Mutating a Minibinder Against Ubiquitin-Conjugating Enzyme E2 Variant 2

The target is ubiquitin-conjugating enzyme E2 variant 2 from Protostomia.

Target sequence: MASNSYKVPRNFQLLRELEEAEKGCGDGSISWGLLHADDMQLNCWSCLIIGPPGTNFENRVYTLILECGVNYPIEPPSAKFVTKIRMKEVNDQTGVVDLRLLHMQSRSNSSPYSINGVLQEIRNAMTSKENRKLSQPPEGSSF

Starting binder sequence: QRRREEKRRRRSELRRQKHELFNAFKDEAPEEGYEEFQEFVDEFEEFMDNNPDADLEFFREMIQLFFRFIRRRRRRR

Co-folded model of the target and the binder:
Amino acid sequence: MASNSYKVPRNFQLLRELEEAEKGCGDGSISWGLLHADDMQLNCWSCLIIGPPGTNFENRVYTLILECGVNYPIEPPSAKFVTKIRMKEVNDQTGVVDLRLLHMQSRSNSSPYSINGVLQEIRNAMTSKENRKLSQPPEGSSF
Amino acid sequence: QRRREEKRRRRSELRRQKHELFNAFKDEAPEEGYEEFQEFVDEFEEFMDNNPDADLEFFREMIQLFFRFIRRRRRRR
């Protein structure tokens, strides 16, 4: 539905995403919500990814923190795993996701970033050949 | 000519209705978090200024998103 060419302001985009989170998204493999319920600035988001089937991540629960800066959604959020993971795109000491290594579709031209979109791209990267080869840390350990 | 006058009239009416929605939004300031609320107000005003042709229904949706968020906060108290 591309019926709207307006640039939605950051806070209202994030309010839309908050309501999307409350309705649930897709098959339940991804979810997100405010880290602190009283965060009027809508900055920090607690997110969850269920590891895809057929991978070393299968059925594992991964918690991430996303931070949406003042230029969101023109700029992407930062993303950091709390649950330990071995991925090419993730710093194995800090859990920080290098979004430049993901196939991020939009920058500023056709589609702004979204929390759902970023999480989907991270989950998609878990299925890559490179990431399938990586031994994983103990399930449920934290950075 | 008549179509141009009707278009102008419709745009004037849309501007008035958007202004009414904006004023109602500003009047719903919460007892707590007023400074954070002001950021929402400033963003909405800037959006109105930059998008004079935006659909009135879209404006209503944005305002409803905010009110639902504020009601959730009030319930937590």

All structures and binding outcomes here come from computed predictions, not from measurements.

The starting binder serves as the reference, and the first candidate changes N to Q at position 51 and D to P at position 55. Both lie in a binder loop, where N51 grazes target Y6 and the D55 backbone hydrogen-bonds to it. The candidate ranks higher and becomes the reference. Q51 now rests against target Y6 and K7 and hydrogen-bonds to the K7 backbone, while P55 lies against Y6. Longer reach and a stiffer loop may both help.

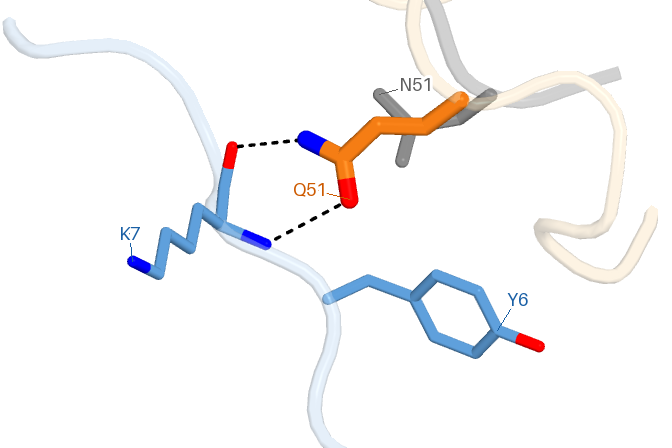
N to Q at position 51 beside target Y6 and K7, with the old side chain gray, the new one orange and target residues blue. Throughout, dashed lines are the polar contacts of just the one model drawn; only those that persist from model to model count as bonds in the text.

The next mutations are A to V at position 54, in the loop against target Y6, and M to I at position 62, in helix 3 against target P9 and F12. Computed binding goes down sharply. V54 still meets Y6, but I62 reaches only F12, and binder F25 loses that ring. In these surroundings, the branched side chains may fit less well.

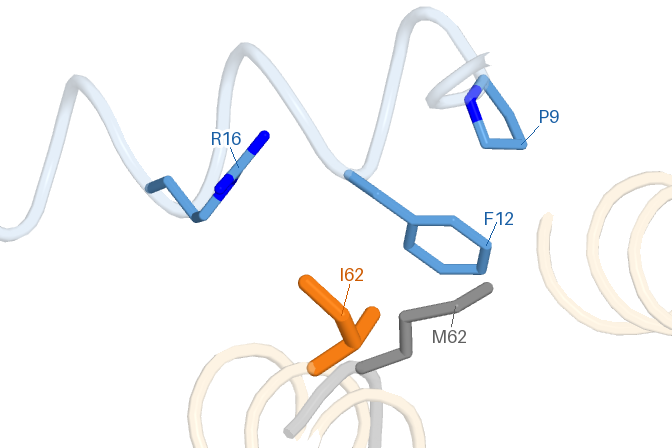
M to I at position 62, with target P9, F12 and R16.

Another candidate combines E to K at position 36, F to M at 47, P to V at 55 and L to F at 65. In the reference, E36 touches target M40, F47 covers Y6, K7 and P9, P55 meets Y6, and L65 lies across L15, R16 and E19. It ranks far lower. The model cannot place this binder reliably, so the cause is uncertain, though losing a ring at 47 or crowding at 65 is plausible.

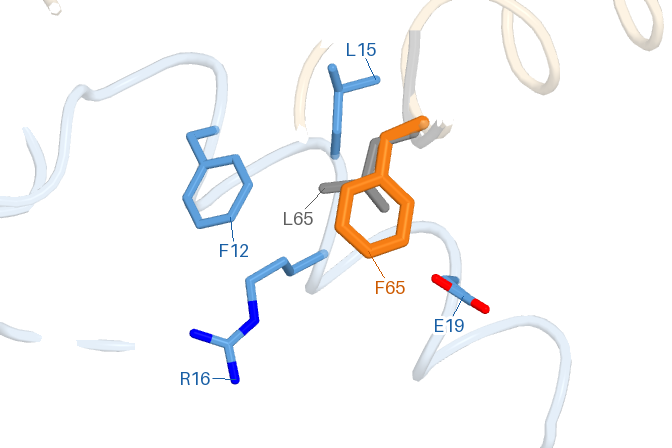
L to F at position 65, with target F12, L15, R16 and E19.

Next come E to H at position 39, Q to I at 51, A to L at 54 and R to W at 76. Binder E39 grazes target N11, Q51 holds Y6 and K7, A54 touches Y6, and R76 touches A37. The result is a much poorer predicted binder. Each new residue keeps the same neighbors, but the nonpolar I51 side chain cannot hydrogen-bond to K7. That loss may contribute, although the contacts hardly explain so large a drop.

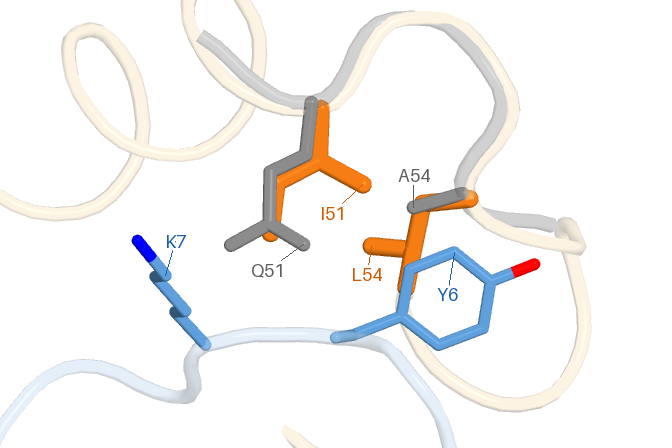
Q to I at position 51 and A to L at 54, with target Y6 and K7.

Two mutations in helix 3 follow, E to P at position 61 and R to D at position 72. Binder E61 forms a salt bridge with target R16, and R72 forms them with E19 and E22. This candidate is predicted to bind far more weakly. Neither new residue keeps a stable target contact. Proline probably disturbs the helix, and aspartate brings negative charge toward an acidic patch.

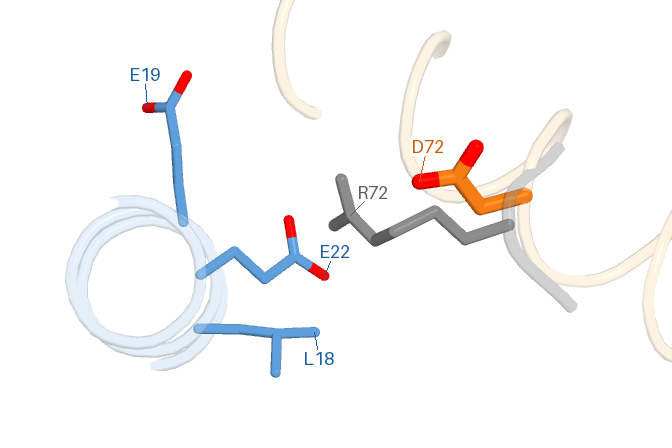
R to D at position 72, with target L18, E19 and E22.

The reference now receives G to N at position 33, E to R at 39, E to Y at 61 and R to Q at 68. G33 and E39 brush target M40 and N11, respectively, while E61 pairs with target R16 and R68 with E19. Computed binding goes down. N33 settles against M40, R39 has no lasting contact, and Q68 only skims E19. Y61 touches R16 and hydrogen-bonds to E19, which apparently does not make up for the lost charge pairs.

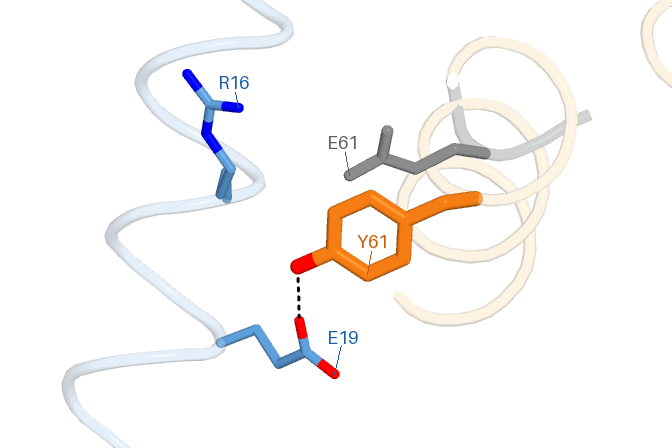
E to Y at position 61, with target R16 and E19.

One candidate alters the binder's phenylalanines: F to N at position 25, F to Y at 40, F to E at 44 and F to L at 69. F25, F40 and F44 surround target F12, with F40 also on N11 and L15, while F69 covers L15, L18, M40 and L42. By the model, it is far less likely to bind. No dependable complex emerges. Polar groups probably suit this oily surface poorly and may also unsettle the binder's core.

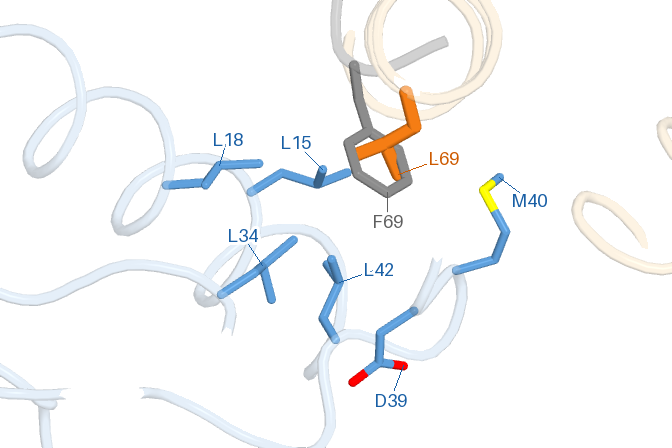
F to L at position 69, with target L15, L18, L34, D39, M40 and L42.

The following set is F to L at position 25, E to D at 39, L to T at 65 and F to M at 66. F25 touches target F12, E39 grazes N11, L65 spans L15, R16 and E19, and F66 lightly meets F12, L15 and M40. This candidate ranks lower. D39 and M66 remain marginal, L25 leaves the interface, and T65 retains only L15. Smaller side chains seem to cover the target helix less fully.

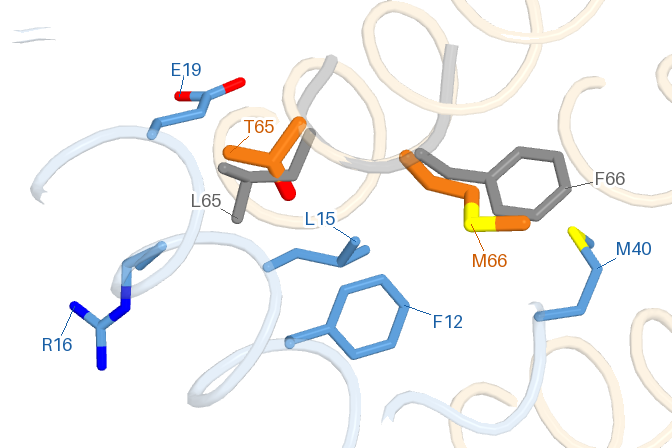
L to T at position 65 and F to M at 66, with target F12, L15, R16, E19 and M40.

Consider F to I at position 40, E to D at 43, E to R at 61 and R to H at 73. Binder F40 and E43 flank target N11 and F12, with E43 hydrogen-bonded to the N11 backbone. E61 pairs with target R16, and R73 touches M40 and bonds to the D38 backbone. Computed binding falls steeply. The binder's placement is too uncertain to read, but R61 could repel R16, and I40 lacks a ring to lay against F12.

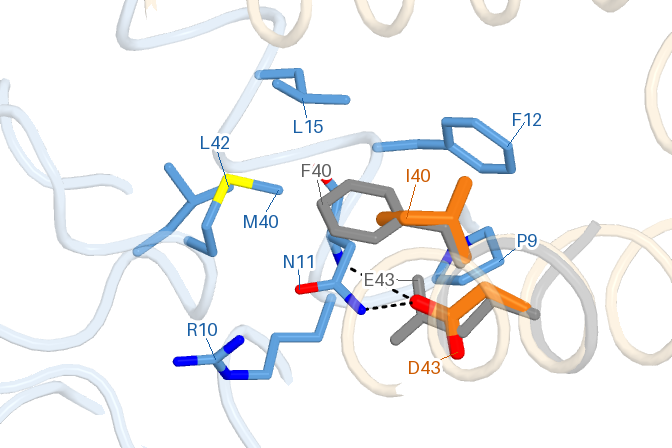
E to D at position 43 and F to I at 40, with target P9, R10, N11, F12, L15, M40 and L42.

A further candidate carries E to Q at position 61, the partner of target R16, and R to K at position 73, which contacts target D38 and M40. It ranks far lower. Neutral Q61 loses the salt bridge, while K73 keeps both neighbors and moves its hydrogen bond from the D38 backbone to that of A37. The lost charge pair is a plausible cause, but its effect is not isolated.

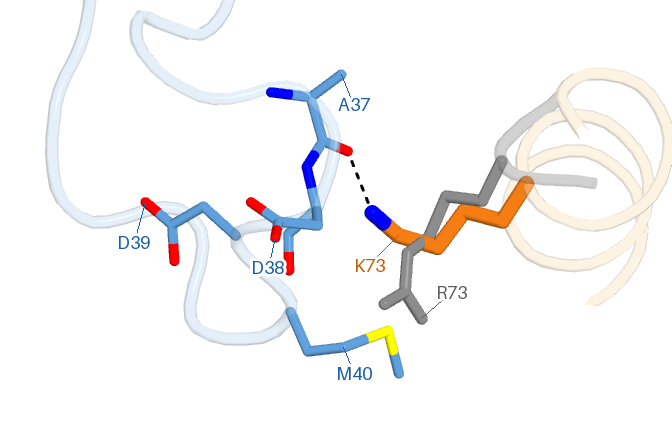
R to K at position 73, with target A37, D38, D39 and M40.

Next are E to W at position 43 and F to L at position 58. E43, in helix 2, touches target P9, N11 and F12, and F58, in helix 3, touches Y6 and V8. The model predicts much weaker binding. W43 keeps those neighbors without the hydrogen bond to N11, and L58 trades Y6 for F12. Binder F40 loses N11 and L15, suggesting that the bulky tryptophan may push helix 2 out of place.

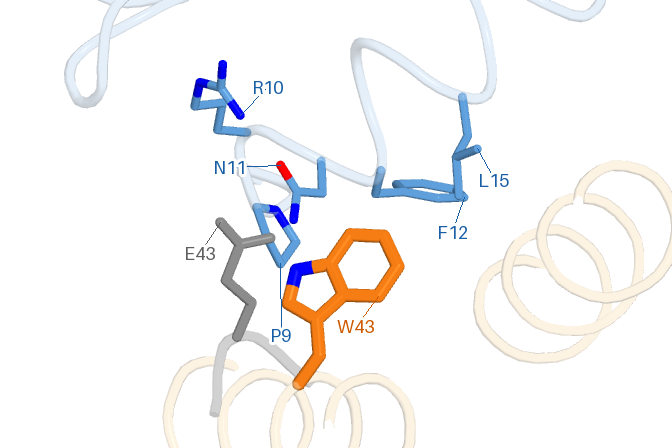
E to W at position 43, with target P9, R10, N11, F12 and L15.

Another combination is Q to N at position 51, M to I at 62, R to K at 68 and F to K at 69. The original residues contact, in order, target Y6 and K7, P9 and F12, E19, and the hydrophobic patch around L18 and M40. This is a far poorer predicted binder. N51 loses K7, I62 meets F12 and R16, and K68 pairs with both E19 and E22. K69 bonds to the A37 backbone but gives up L15 and L42, and a charge in that patch is probably costly.

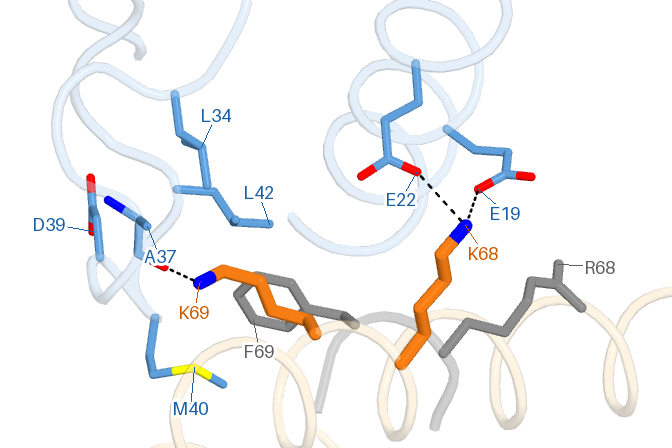
F to K at position 69 and R to K at 68, with target E19, E22, L34, A37, D39, M40 and L42.

The next candidate has E to L at position 45, D to E at 53, A to V at 54 and M to I at 62. E45 has no stable target contact, D53 bonds through its backbone to target Y6, A54 touches Y6, and M62 touches P9 and F12. It ranks much lower. L45 stays out of the interface, E53 loses the bond, V54 keeps Y6, and I62 again reaches only F12. The mutations at 45 and 53 evidently do not rescue the other two.

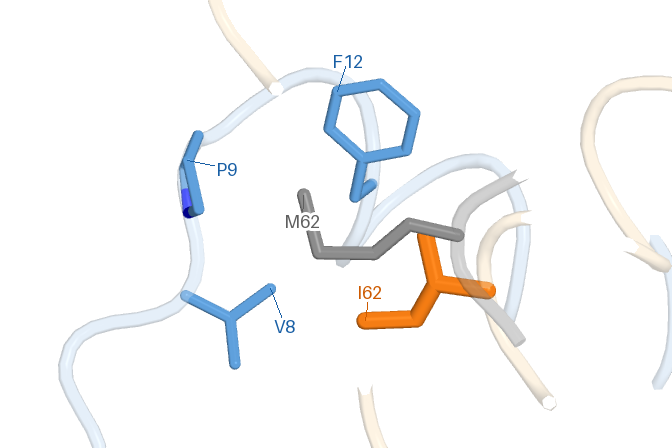
M to I at position 62, with target V8, P9 and F12.

Now A to V at position 54 and M to I at 62 are joined by E to T at 43 and R to K at 68. Binder A54 touches target Y6, M62 and E43 both touch P9 and F12, E43 also bonds to N11, and R68 pairs with E19. Computed binding goes up, and this candidate becomes the reference.

The shorter T43 releases target N11 but keeps P9 and F12, V54 stays on Y6, and K68 pairs with E19 and E22. I62 now spans F12, L15 and R16, and binder F47 and F58 both gain F12, although Q51 loses its hydrogen bond. The interface seems to resettle around the target's F12 ring. Since V54 and I62 rank far lower by themselves, the difference lies with T43, K68 or both.

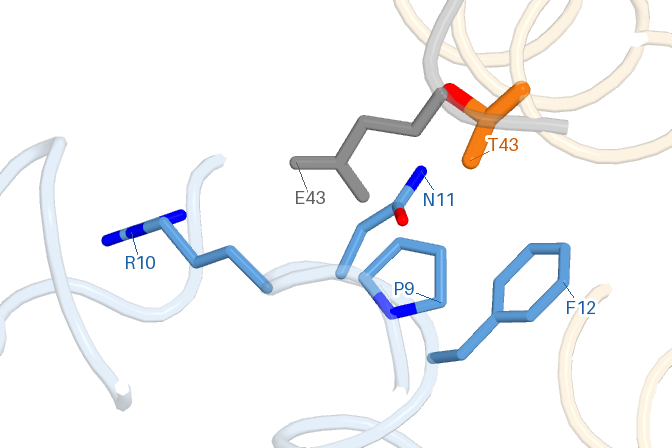
E to T at position 43, with target P9, R10, N11 and F12.

This reference receives E to K at position 36, E to A at 39, F to M at 40 and D to N at 53. E36 touches target M40, E39 grazes N11 and Q41, F40 covers F12 and L15, and D53 has no lasting contact. The candidate is much less likely to bind, by the model. K36 keeps M40, while A39 and N53 hold nothing steadily. Binder M40 loses target F12 and I62 loses L15, so looser hydrophobic packing may be responsible.

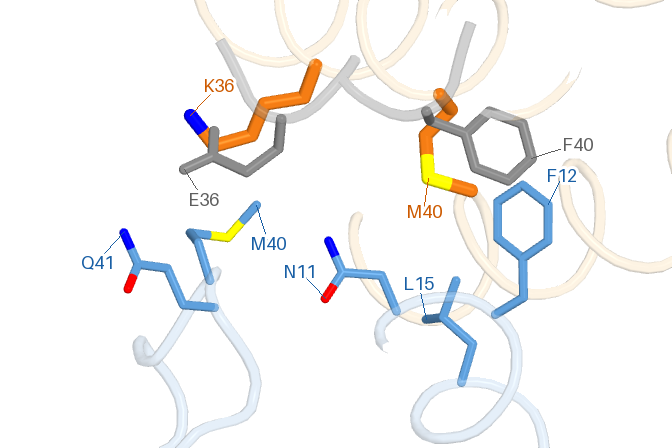
F to M at position 40 and E to K at 36, with target N11, F12, L15, M40 and Q41.

Another candidate makes T to Q at position 43, P to I at 55, E to D at 61 and L to F at 65. T43 touches target P9 and F12, P55 touches Y6, E61 now only brushes R16, and L65 spans L15, R16 and E19. It ranks far lower. No trustworthy complex is predicted, as with the earlier candidate that also replaced P55 and introduced F65. Either shared change could be at fault.

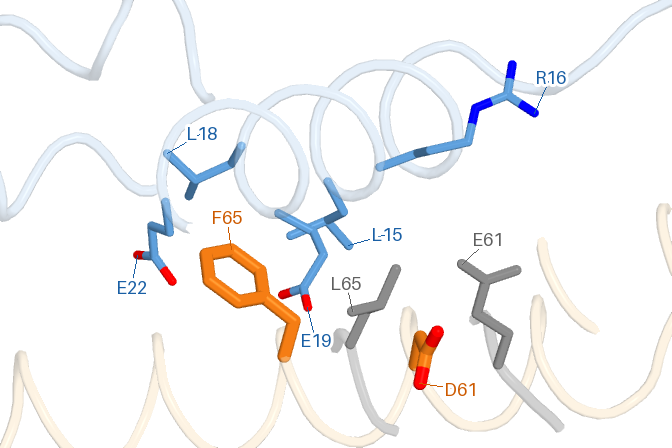
L to F at position 65 and E to D at 61, with target L15, R16, L18, E19 and E22.

The best design is therefore the reference carrying T43, Q51, V54, P55, I62 and K68. It ranks far higher than the starting binder, and its interface is predicted with confidence.

Final binder sequence: QRRREEKRRRRSELRRQKHELFNAFKDEAPEEGYEEFQEFVDTFEEFMDNQPDVPLEFFREIIQLFFKFIRRRRRRR

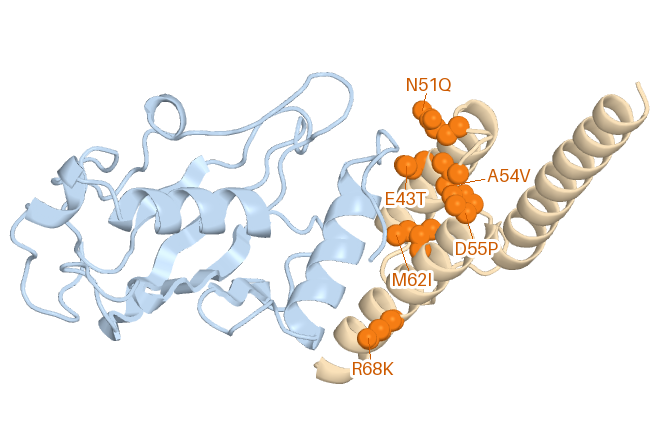
The final complex, with the target pale blue, the binder pale orange and side chains that differ from the start as orange spheres.

Against this target, the predictions favor close hydrophobic packing around its F12 and L15. Binder F40, F44, F47 and F58 supply aromatic rings, I62 and L65 supply medium aliphatic side chains, and F69 covers the target patch of L15, L18, M40 and L42. Compact V54 and P55 suit target Y6, and a small residue at binder position 43 suits P9 and F12, at least in this combination. At the edge, the predictions favor positive K68 and R72 opposite target E19 and E22, R73 beside target A37 and M40, and a retained glutamate at 61 near target R16.

They disfavor polar or smaller replacements for the interface phenylalanines, large rings at 43 or 65, proline within helix 3, and charges that match the target's facing residues. Most of this evidence comes from grouped mutations, so each preference is an inference that may depend on neighboring positions.